The target was a plant protein, from the asterids, carrying a ubiquitin-like protease domain. Its binding site combined a hydrophobic helical surface with charged and polar strands and loops. The binder was a nanobody, numbered here sequentially along its chain, not by an antibody convention.

Target sequence: MADARVLDYKDTVLRSSDLDILRGPCYLNDQIIGFYFQYLASSFDCDDILLVPPSLSFWLTHTQDLDNQSVAPMDFCSKKVIIFSVNDNEDFGRGDDGSHWSLLVYDRSMNAFVHHDSMEGANNLHAVKLYEAVKPFVGRAAVASAKPKSSSSSAGNHNNNKKKEPAANNSMPSAASTAPPAFIESSSTPQQMNGYDCGLYVIAIARIICQRHTSNSKKKAENWFPALQKHVNASVELTLRDEVMKLIEDLRISD

Starting nanobody: QVKLEESGGGLVQAGGSLRLSCAASGRTSDVKGMGWFRQTPGKERELVAAIFWSFDFRHYADSVKGRFTISRDNAKSTVYLQMNSLKPEDTAVYYCAARRDGFRARYWGPGTQVTVSS

Predicted complex (target, then binder):
């Protein structure tokens, strides 16, 4: 009774204690980040983007022996951008909560995972763990396994009649077409100034990625890196908590 | 508070089947997923199977893949564990667990004994 329900939003229930965390000054929790990911997914309404709930990102990081059956419902292979959160919590099923949040983004056009950490280096090992766990299911090899393509038929470069064919055929993929995704630790991620606002950088960066992917200039194949430099800075530490609080109140009133 | 109530445990011959049920009551809107853990004396609890509401994601321990199936009733906060081809090694106390936070089980049932005789 002391922890009143404030908002039911999609799969997330926010309570008074979650809002106390959002007011700060403290680390965000997975409820606030998960809420905001669901808000972004609804706002941009793009089937090409997957925002993975923080609880699933943690599970994927720490669950041994993932297989295609486990991940099939997420439909990774149909997505052009997949956004994961990374947390430094290492104790699956134990009592310790992590404190530091960062973002791991798979981009299909680059065939790479990009790690954005507002305290550069802090979550690198946790991000690599998540990358290793999920890369078999998102990269070009995973796409080839899920839907064999004929274009790699003669594969190899030798007797390639090139052209190609209508790419949608069902031939076996060539070894070159199945290169594993790269892992990139971004050296250009905006850096936080205080010790606890990493979660604000996570949601701000996720927002920029969604905005760029759905913008009118998408045809230029521009990535989001310059937009991060331009639009994400220490001002998020001053304003974004209030912005999210106002969002929650607006959604509560509309409810 | 979320209360978890397990049922369906018991004694069964090797090769047989059991179906465990776990009903959640109380503040069930907090629950984002449920699962089953098991424990033998002197060992830590180990994950058996989990299901998350998001994307209906399901996961199984290697030792039970192909033999156990987790499912839920979409209209209820109830999950089931269908256990087929049971082995003596499956003998344990089985605990239902539910998660509010993404990182760990938050609520636990009292447990139900499963005994597989050879």
């Amino acid at each position: 009774m002391a922890d009143a329900r404030v908002l039911d939003y999609k799969d997330t229930v926010l309570r008074s204690s979650d809002l106390d965390i959002l007011r700060g000054p403290c680390y965000l929790n997975d409820q606030i980040i998960g809420f905001y990911f669901q808000y972004l997914a609804s706002s941009f309404d793009c089937d090409d983007i997957l925002l993975v709930p923080p609880s699933l990102s943690f599970w994927l990081t720490h669950t041994q022996d993932l297989d295609n059956q486990s991940v099939a419902p997420m439909d990774f292979c149909s997505k052009k951008v997949i956004i994961f959160s990374v947390n430094d919590n290492e104790d699956f099923g134990r009592g310790d909560d992590g404190s530091h949040w960062s973002l791991l983004v798979y981009d299909r056009s680059m065939n790479a995972f990009v790690h954005h950490d507002s305290m550069e280096g802090a979550n690198n090992l946790h991000a690599v763990k998540l990358y290793e766990a999920v890369k078999p299911f998102v990269g070009r090899a995973a796409v080839a396994s899920a839907k064999p393509k004929s274009s790699s038929s003669s594969a190899g470069n030798h007797n390639n009649n090139k052209k190609k064919e209508p790419a949608a055929n069902n031939s076996m993929p060539s070894a070159a077409s199945t290169a594993p995704p790269a892992f990139i630790e971004s050296s250009s991620t905006p850096q936080q100034m205080n010790g606890y606002d990493c979660g604000l950088y996570v949601i701000a960066i996720a927002r920029i990625i969604c905005q760029r992917h759905t913008s009118n200039s998408k045809k230029k194949a521009e990535n989001w890196f310059p937009a991060l430099q331009k639009h994400v800075n220490a001002s998020v530490e001053l304003t974004l908590r209030d912005e999210v609080m106002k969002l929650i109140e607006d959604l509560r009133i509309s409810d | 508070q979320v209360k978890l109530e397990e049922s369906g445990g018991g004694l069964v011959q090797a090769g047989g089947s059991l179906r465990l049920s776990c009903a959640a009551s109380g503040r069930t809107s907090d629950v984002k997923g449920m699962g089953w853990f098991r424990q033998t004396p002197g060992k830590e609890r180990e994950l058996v199977a989990a299901i998350f509401w998001s994307f209906d994601f399901r996961h199984y321990a290697d030792s039970v893949k192909g033999r156990f199936t987790i499912s839920r009733d979409n209209a209820k906060s109830t999950v089931y564990l269908q256990m087929n081809s049971l082995k003596p090694e499956d003998t344990a106390v089985y605990y239902c667990a539910a998660r509010r936070d993404g990182f760990r089980a938050r609520y636990w049932g009292p447990g139900t004994q499963v005994t597989v005789s050879s």

All structures and binding outcomes below were computed, and none was measured. Each mutant was made from and compared with the current lead, initially the starting nanobody. Substitutions always refer to the binder.

## Mutant 1: Arg100Tyr

Arg100, in CDR3, formed a salt bridge with the target's Asp18, touched and hydrogen-bonded to its Gln31, and lay near its like-charged Arg15. The tyrosine mutant was predicted to bind worse and was dropped. It could not be placed reliably, but losing the salt bridge may have mattered in this design.

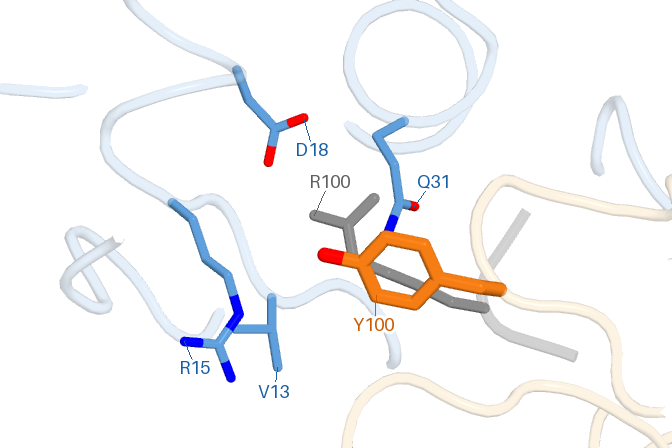
Arg100Tyr near the target's Arg15, Asp18 and Gln31, with the old side chain gray, the new one orange and target residues blue. In every panel, a dashed line is a polar contact in that particular model; only those that persist from model to model count as bonds in the text.

## Mutant 2: Asp30Gln + Phe55Met

The binder's Asp30, in CDR1, paired with the target's Arg15, while Phe55, in CDR2, rested against the target's Leu50, Pro53, Leu56, Pro73 and Met74. The modelled interaction got weaker, and the lead stayed. The binding geometry was uncertain, and either the lost charge or the lost ring could have been responsible.

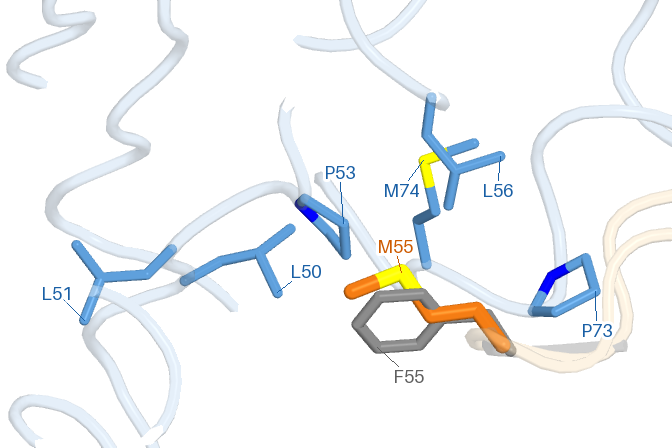
Phe55Met among the target's Leu50, Pro53, Leu56, Pro73 and Met74.

## Mutant 3: Ser54Ala + Phe103Leu

Ser54, in CDR2, only grazed the target's Asp11, Pro53 and Leu56. Phe103, in CDR3, lay against the target's Asp30, Phe58, Asn87 and Trp101. This mutant was superior by the score and became the current lead.

Ala54 brushed Pro53, and Leu103 kept the Phe58 and Trp101 contacts while its backbone hydrogen-bonded to the target's Asp30. The binder's Phe57 gained the target's Thr63 and Leu66, though Phe55 lost Leu50 and Pro53. The smaller leucine may have let the loop settle better, but neither substitution was tested alone.

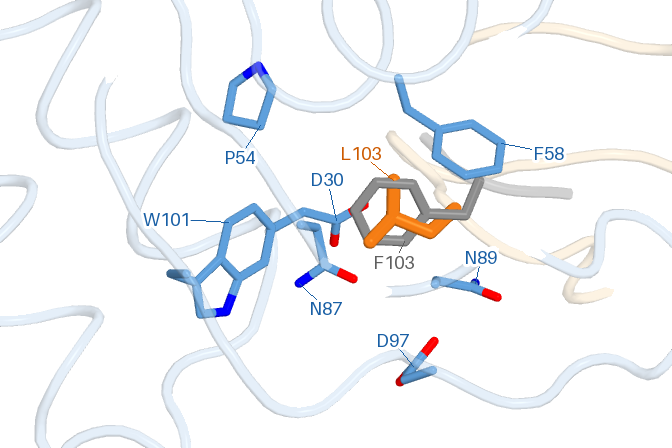
Phe103Leu beside the target's Asp30, Phe58, Asn87 and Trp101.

## Mutant 4: Ser29Asp

Ser29, in CDR1, hydrogen-bonded to the target's Arg5. Aspartate was expected to reduce affinity and was not kept. An acid near arginine looked complementary, but no dependable structure emerged, so the contacts left the result unexplained.

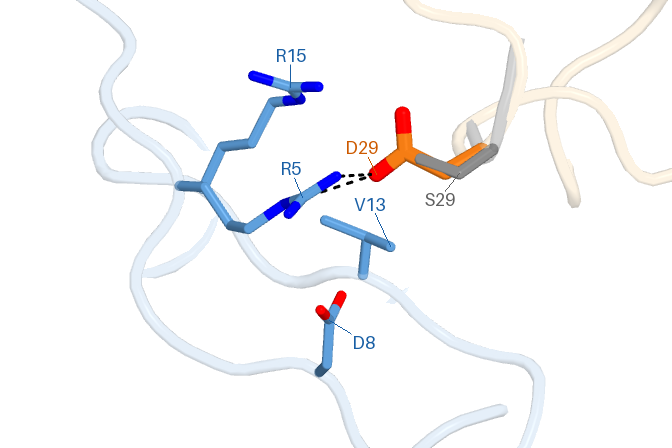
Ser29Asp near the target's Arg5, Asp8 and Arg15.

## Mutant 5: Phe55Gly + Arg100Val

Phe55 touched the target's Leu56, Pro73 and Met74. Arg100 bridged to the target's Asp18, touched Gln31 and hydrogen-bonded to the Val13 backbone. Predicted binding was far worse, and the pair was discarded. The complex was poorly defined, plausibly because hydrophobic and polar anchors were removed together.

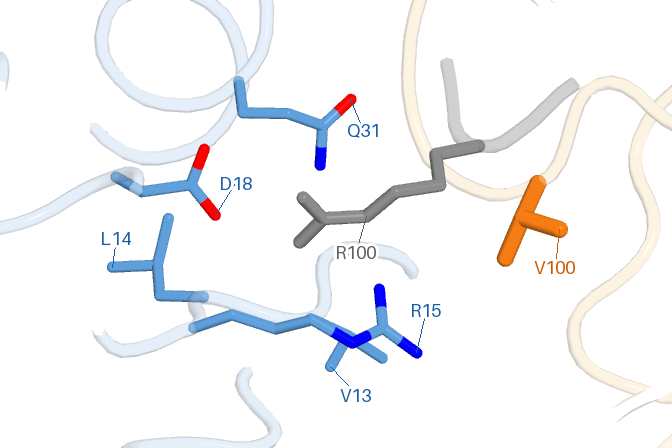
Arg100Val beside the target's Val13, Arg15, Asp18 and Gln31.

## Mutant 6: Lys32Asn + Asp101Gln

Lys32, in CDR1, lay against the target's Asp11 and hydrogen-bonded to its backbone. Asp101, in CDR3, sat close to the target's similarly charged Asp30. The modelled interaction became much weaker, leaving the lead unchanged. No trustworthy placement was found, and any relief of repulsion apparently did not offset the cost of the pair.

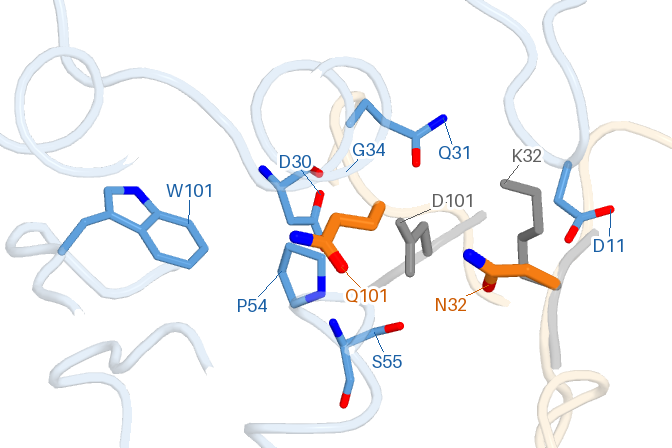
Lys32Asn + Asp101Gln laid onto the earlier design's pose, near the target's Asp11, Asp30 and Gln31.

## Mutant 7: Gly102Ile + Ala105Pro

In CDR3, Gly102 offered a backbone hydrogen bond to the target's Asp30, and Ala105 had no lasting contact. Together the substitutions were expected to enhance affinity, and both were carried forward.

Ile102 kept that bond, added a backbone bond to the target's Asn89, and nestled against Asp30, Ser55, Phe58, Asn87 and Trp101. Pro105 met the target's Gly95. The nanobody shifted, its Arg27 gaining a salt bridge to the target's Asp3 while its Phe57 and His59 lost the target's Thr63. Isoleucine probably filled space that glycine left empty, and proline may have stiffened the loop, although their contributions were not separated.

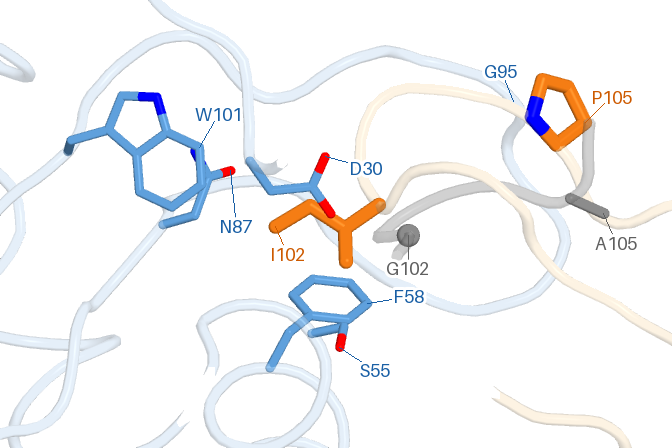
Gly102Ile + Ala105Pro against the target's Phe58, Asn87, Gly95 and Trp101.

## Mutant 8: Asp101Asn

Asp101 still faced the negative charge of the target's Asp30. Its neutral counterpart, asparagine, was far inferior by the score and was rejected. With no reliable geometry the cause stayed unclear, but removing the charge was evidently not sufficient.

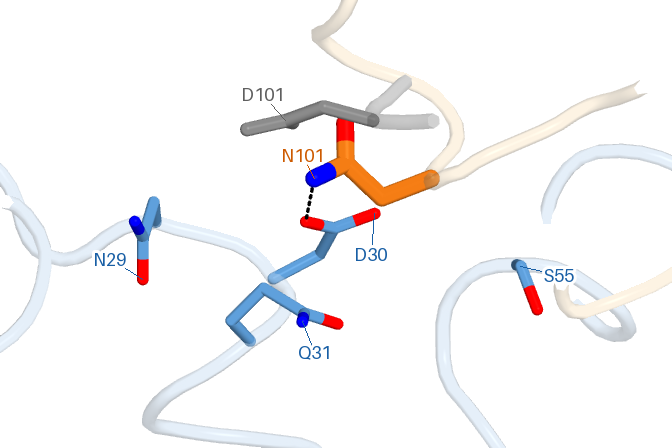
Asp101Asn near the target's Asn29, Asp30 and Gln31.

## Mutant 9: Asp101Ser

The same aspartate, beside the target's Asp30, was replaced by a small hydroxyl side chain. This mutant was predicted to bind much worse, so the lead held. Its position on the target was unresolved. Aspartate may have supported the loop's shape in this background, though the contacts did not show it.

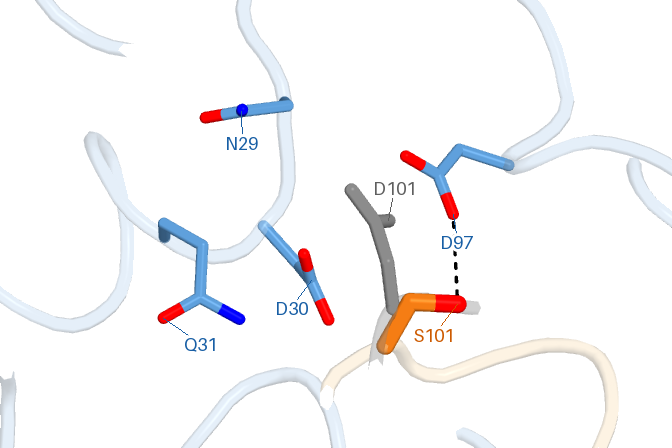
Asp101Ser near the target's Asp30, Gln31 and Asp97.

## Mutant 10: Arg58Thr + Arg106Phe

Arg58, in CDR2, hydrogen-bonded through its backbone to the target's Ser70. Arg106, in CDR3, formed a salt bridge with the target's Asp91 and touched Phe92. The modelled interaction got stronger, making this the current lead.

Thr58 preserved the backbone bond, and Phe106 lay against the target's Phe92 and Gly93. The binder's Arg99 moved its hydrogen bond from the target's Asp91 backbone to that of Phe92, and Arg100 gained one to the Val13 backbone. Aromatic contact may have suited this loop better than an exposed salt bridge, though Thr58 could also have contributed.

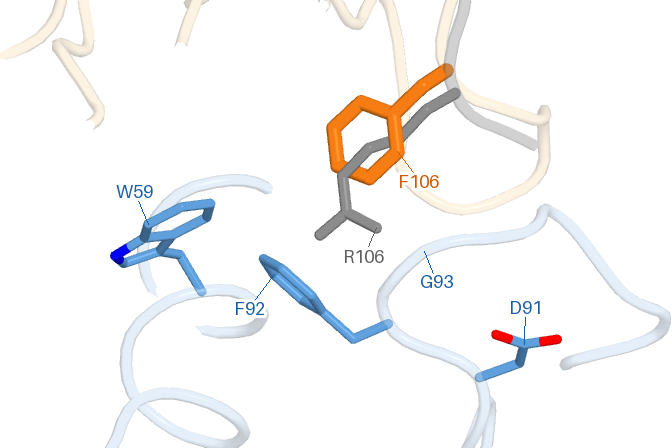
Arg106Phe beside the target's Asp91, Phe92 and Gly93.

## Mutant 11: Arg99Met + Asp101Gln

Arg99, in CDR3, bonded to the target's Phe92 backbone, and Asp101 now pressed against the target's Asp30 and Gln31. Computed affinity fell sharply, and neither substitution was retained. The arrangement was uncertain. Methionine could not supply arginine's hydrogen bond, but glutamine might equally have been at fault.

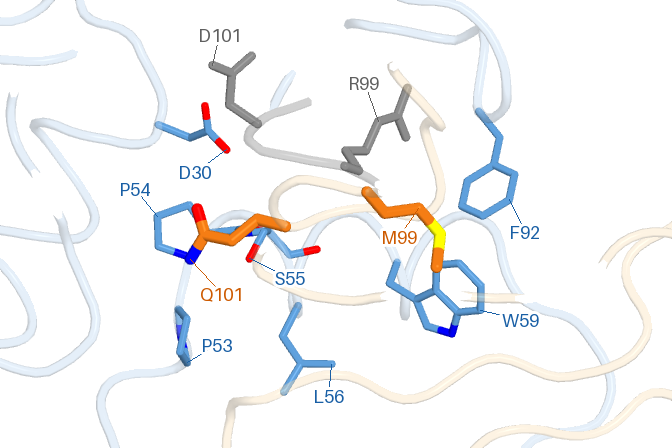
Arg99Met + Asp101Gln laid onto the earlier design's pose, near the target's Asp30, Trp59 and Phe92.

## Mutant 12: Asp101Ser

Serine was tried again, on the lead containing Thr58 and Phe106, where Asp101 touched the target's Asp30 and Gln31. This time it was predicted to bind better and became the current lead.

Ser101 hydrogen-bonded to the target's Asp30, replacing a like-charge encounter, while the binder's Arg100 lost its Val13 and Asp18 interactions and its close fit against Gln31. Since the same substitution had fared badly before, its benefit apparently depended on the background, perhaps because Phe106 now helped hold CDR3 in place.

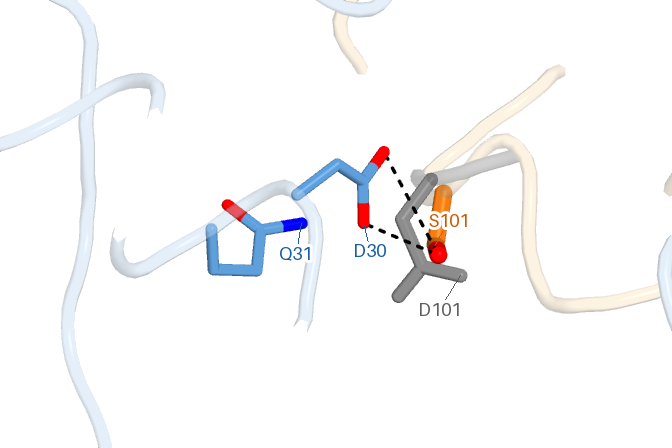
Asp101Ser beside the target's Asp30 and Gln31.

## Mutant 13: Arg100Thr

Arg100 was left with a backbone hydrogen bond to the target's Gln31. The threonine mutant was superior by the score and was adopted.

Thr100 only skimmed the target's Asp30 and Gln31, and the binder's Asp30 fitted less closely against the target's Arg15. No new contact explained the gain. Arginine had probably become dispensable once its salt bridge was gone, unlike when tyrosine and valine were tried.

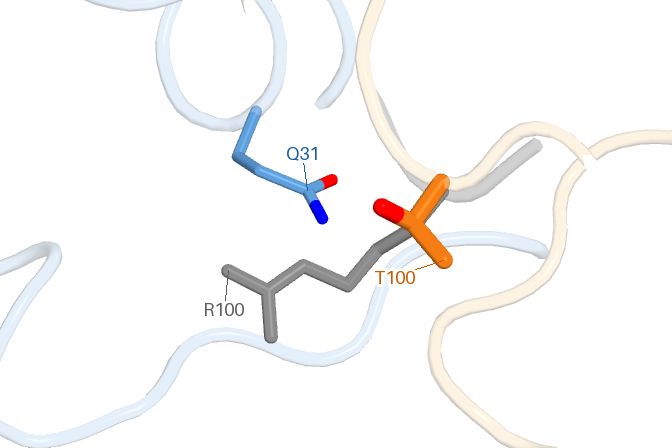
Arg100Thr beside the target's Gln31.

## Mutant 14: Phe106Gly

Phe106 lay against the target's Phe92 and Gly93, with a backbone-to-backbone hydrogen bond to Gly93. Glycine was expected to reduce affinity, so phenylalanine stayed. Gly106 made no persistent contact, suggesting that the ring both supplied contact surface and helped position the backbone.

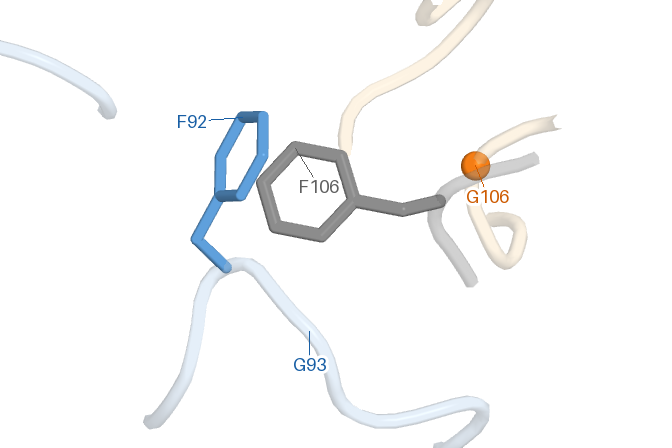
Phe106Gly beside the target's Phe92 and Gly93.

## Mutant 15: Asp30Phe + Phe52Ile

The binder's Asp30 formed its salt bridge with the target's Arg15, and Phe52, in CDR2, covered the target's Ser55, Leu56 and Trp59. The modelled interaction got far weaker, and the lead was kept.

Phe30 touched the target's Val13 and Arg15 without pairing charges, and Ile52 reached only Trp59. Ala54 and Phe55 picked up the target's Leu56 and Pro73, respectively, while Lys32 lost Ser55. These gains probably could not repay the lost salt bridge and aromatic coverage, whose separate costs remained unknown.

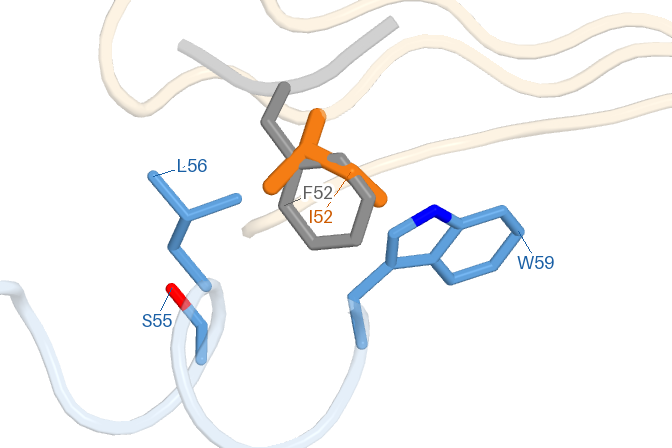
Phe52Ile against the target's Ser55, Leu56 and Trp59.

## What the predictions favored

The best design was mutant 13, which had a confidently modelled interface and was predicted to bind far better than the start. It carried Ser54Ala + Arg58Thr + Arg100Thr + Asp101Ser + Gly102Ile + Phe103Leu + Ala105Pro + Arg106Phe.

Final nanobody: QVKLEESGGGLVQAGGSLRLSCAASGRTSDVKGMGWFRQTPGKERELVAAIFWAFDFTHYADSVKGRFTISRDNAKSTVYLQMNSLKPEDTAVYYCAARTSILRPFYWGPGTQVTVSS

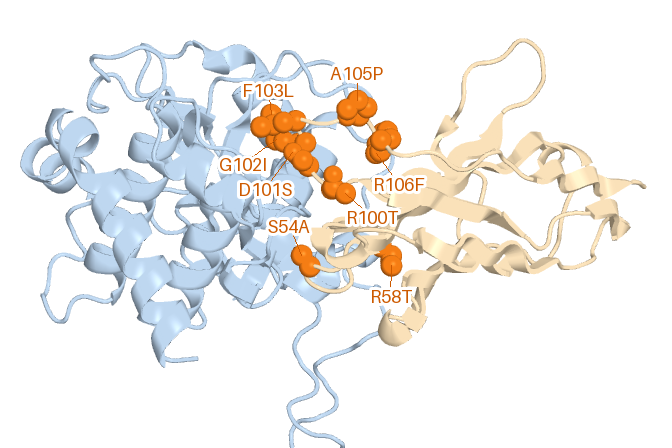
The whole final complex, with the target pale blue, the binder pale orange and side chains that differ from the start as orange spheres.

The predictions favored a hydrophobic core, with the binder's Phe52, Phe55 and Phe57 covering the target surface around Leu56, Trp59 and Met74. In CDR3, they favored branched hydrophobic bulk at 102 against the target's Phe58 and Trp101, accompanied by Leu103 and Pro105, and an aromatic ring at 106 against its Phe92 and Gly93.

At the polar edge, the preferred binder kept Ser29 for the target's Arg5, an acid at 30 for its Arg15, and Arg99 for its Phe92 backbone. Small hydroxyl residues suited 100 and 101, but only after the surrounding loop had changed.

The predictions argued against glycine at 106, aspartate at 29, amides at 101 in the backgrounds tried, and giving up CDR2 rings together with charged anchors. Charge complementarity alone was a poor guide, and a substitution's predicted value could reverse as the rest of the binder changed.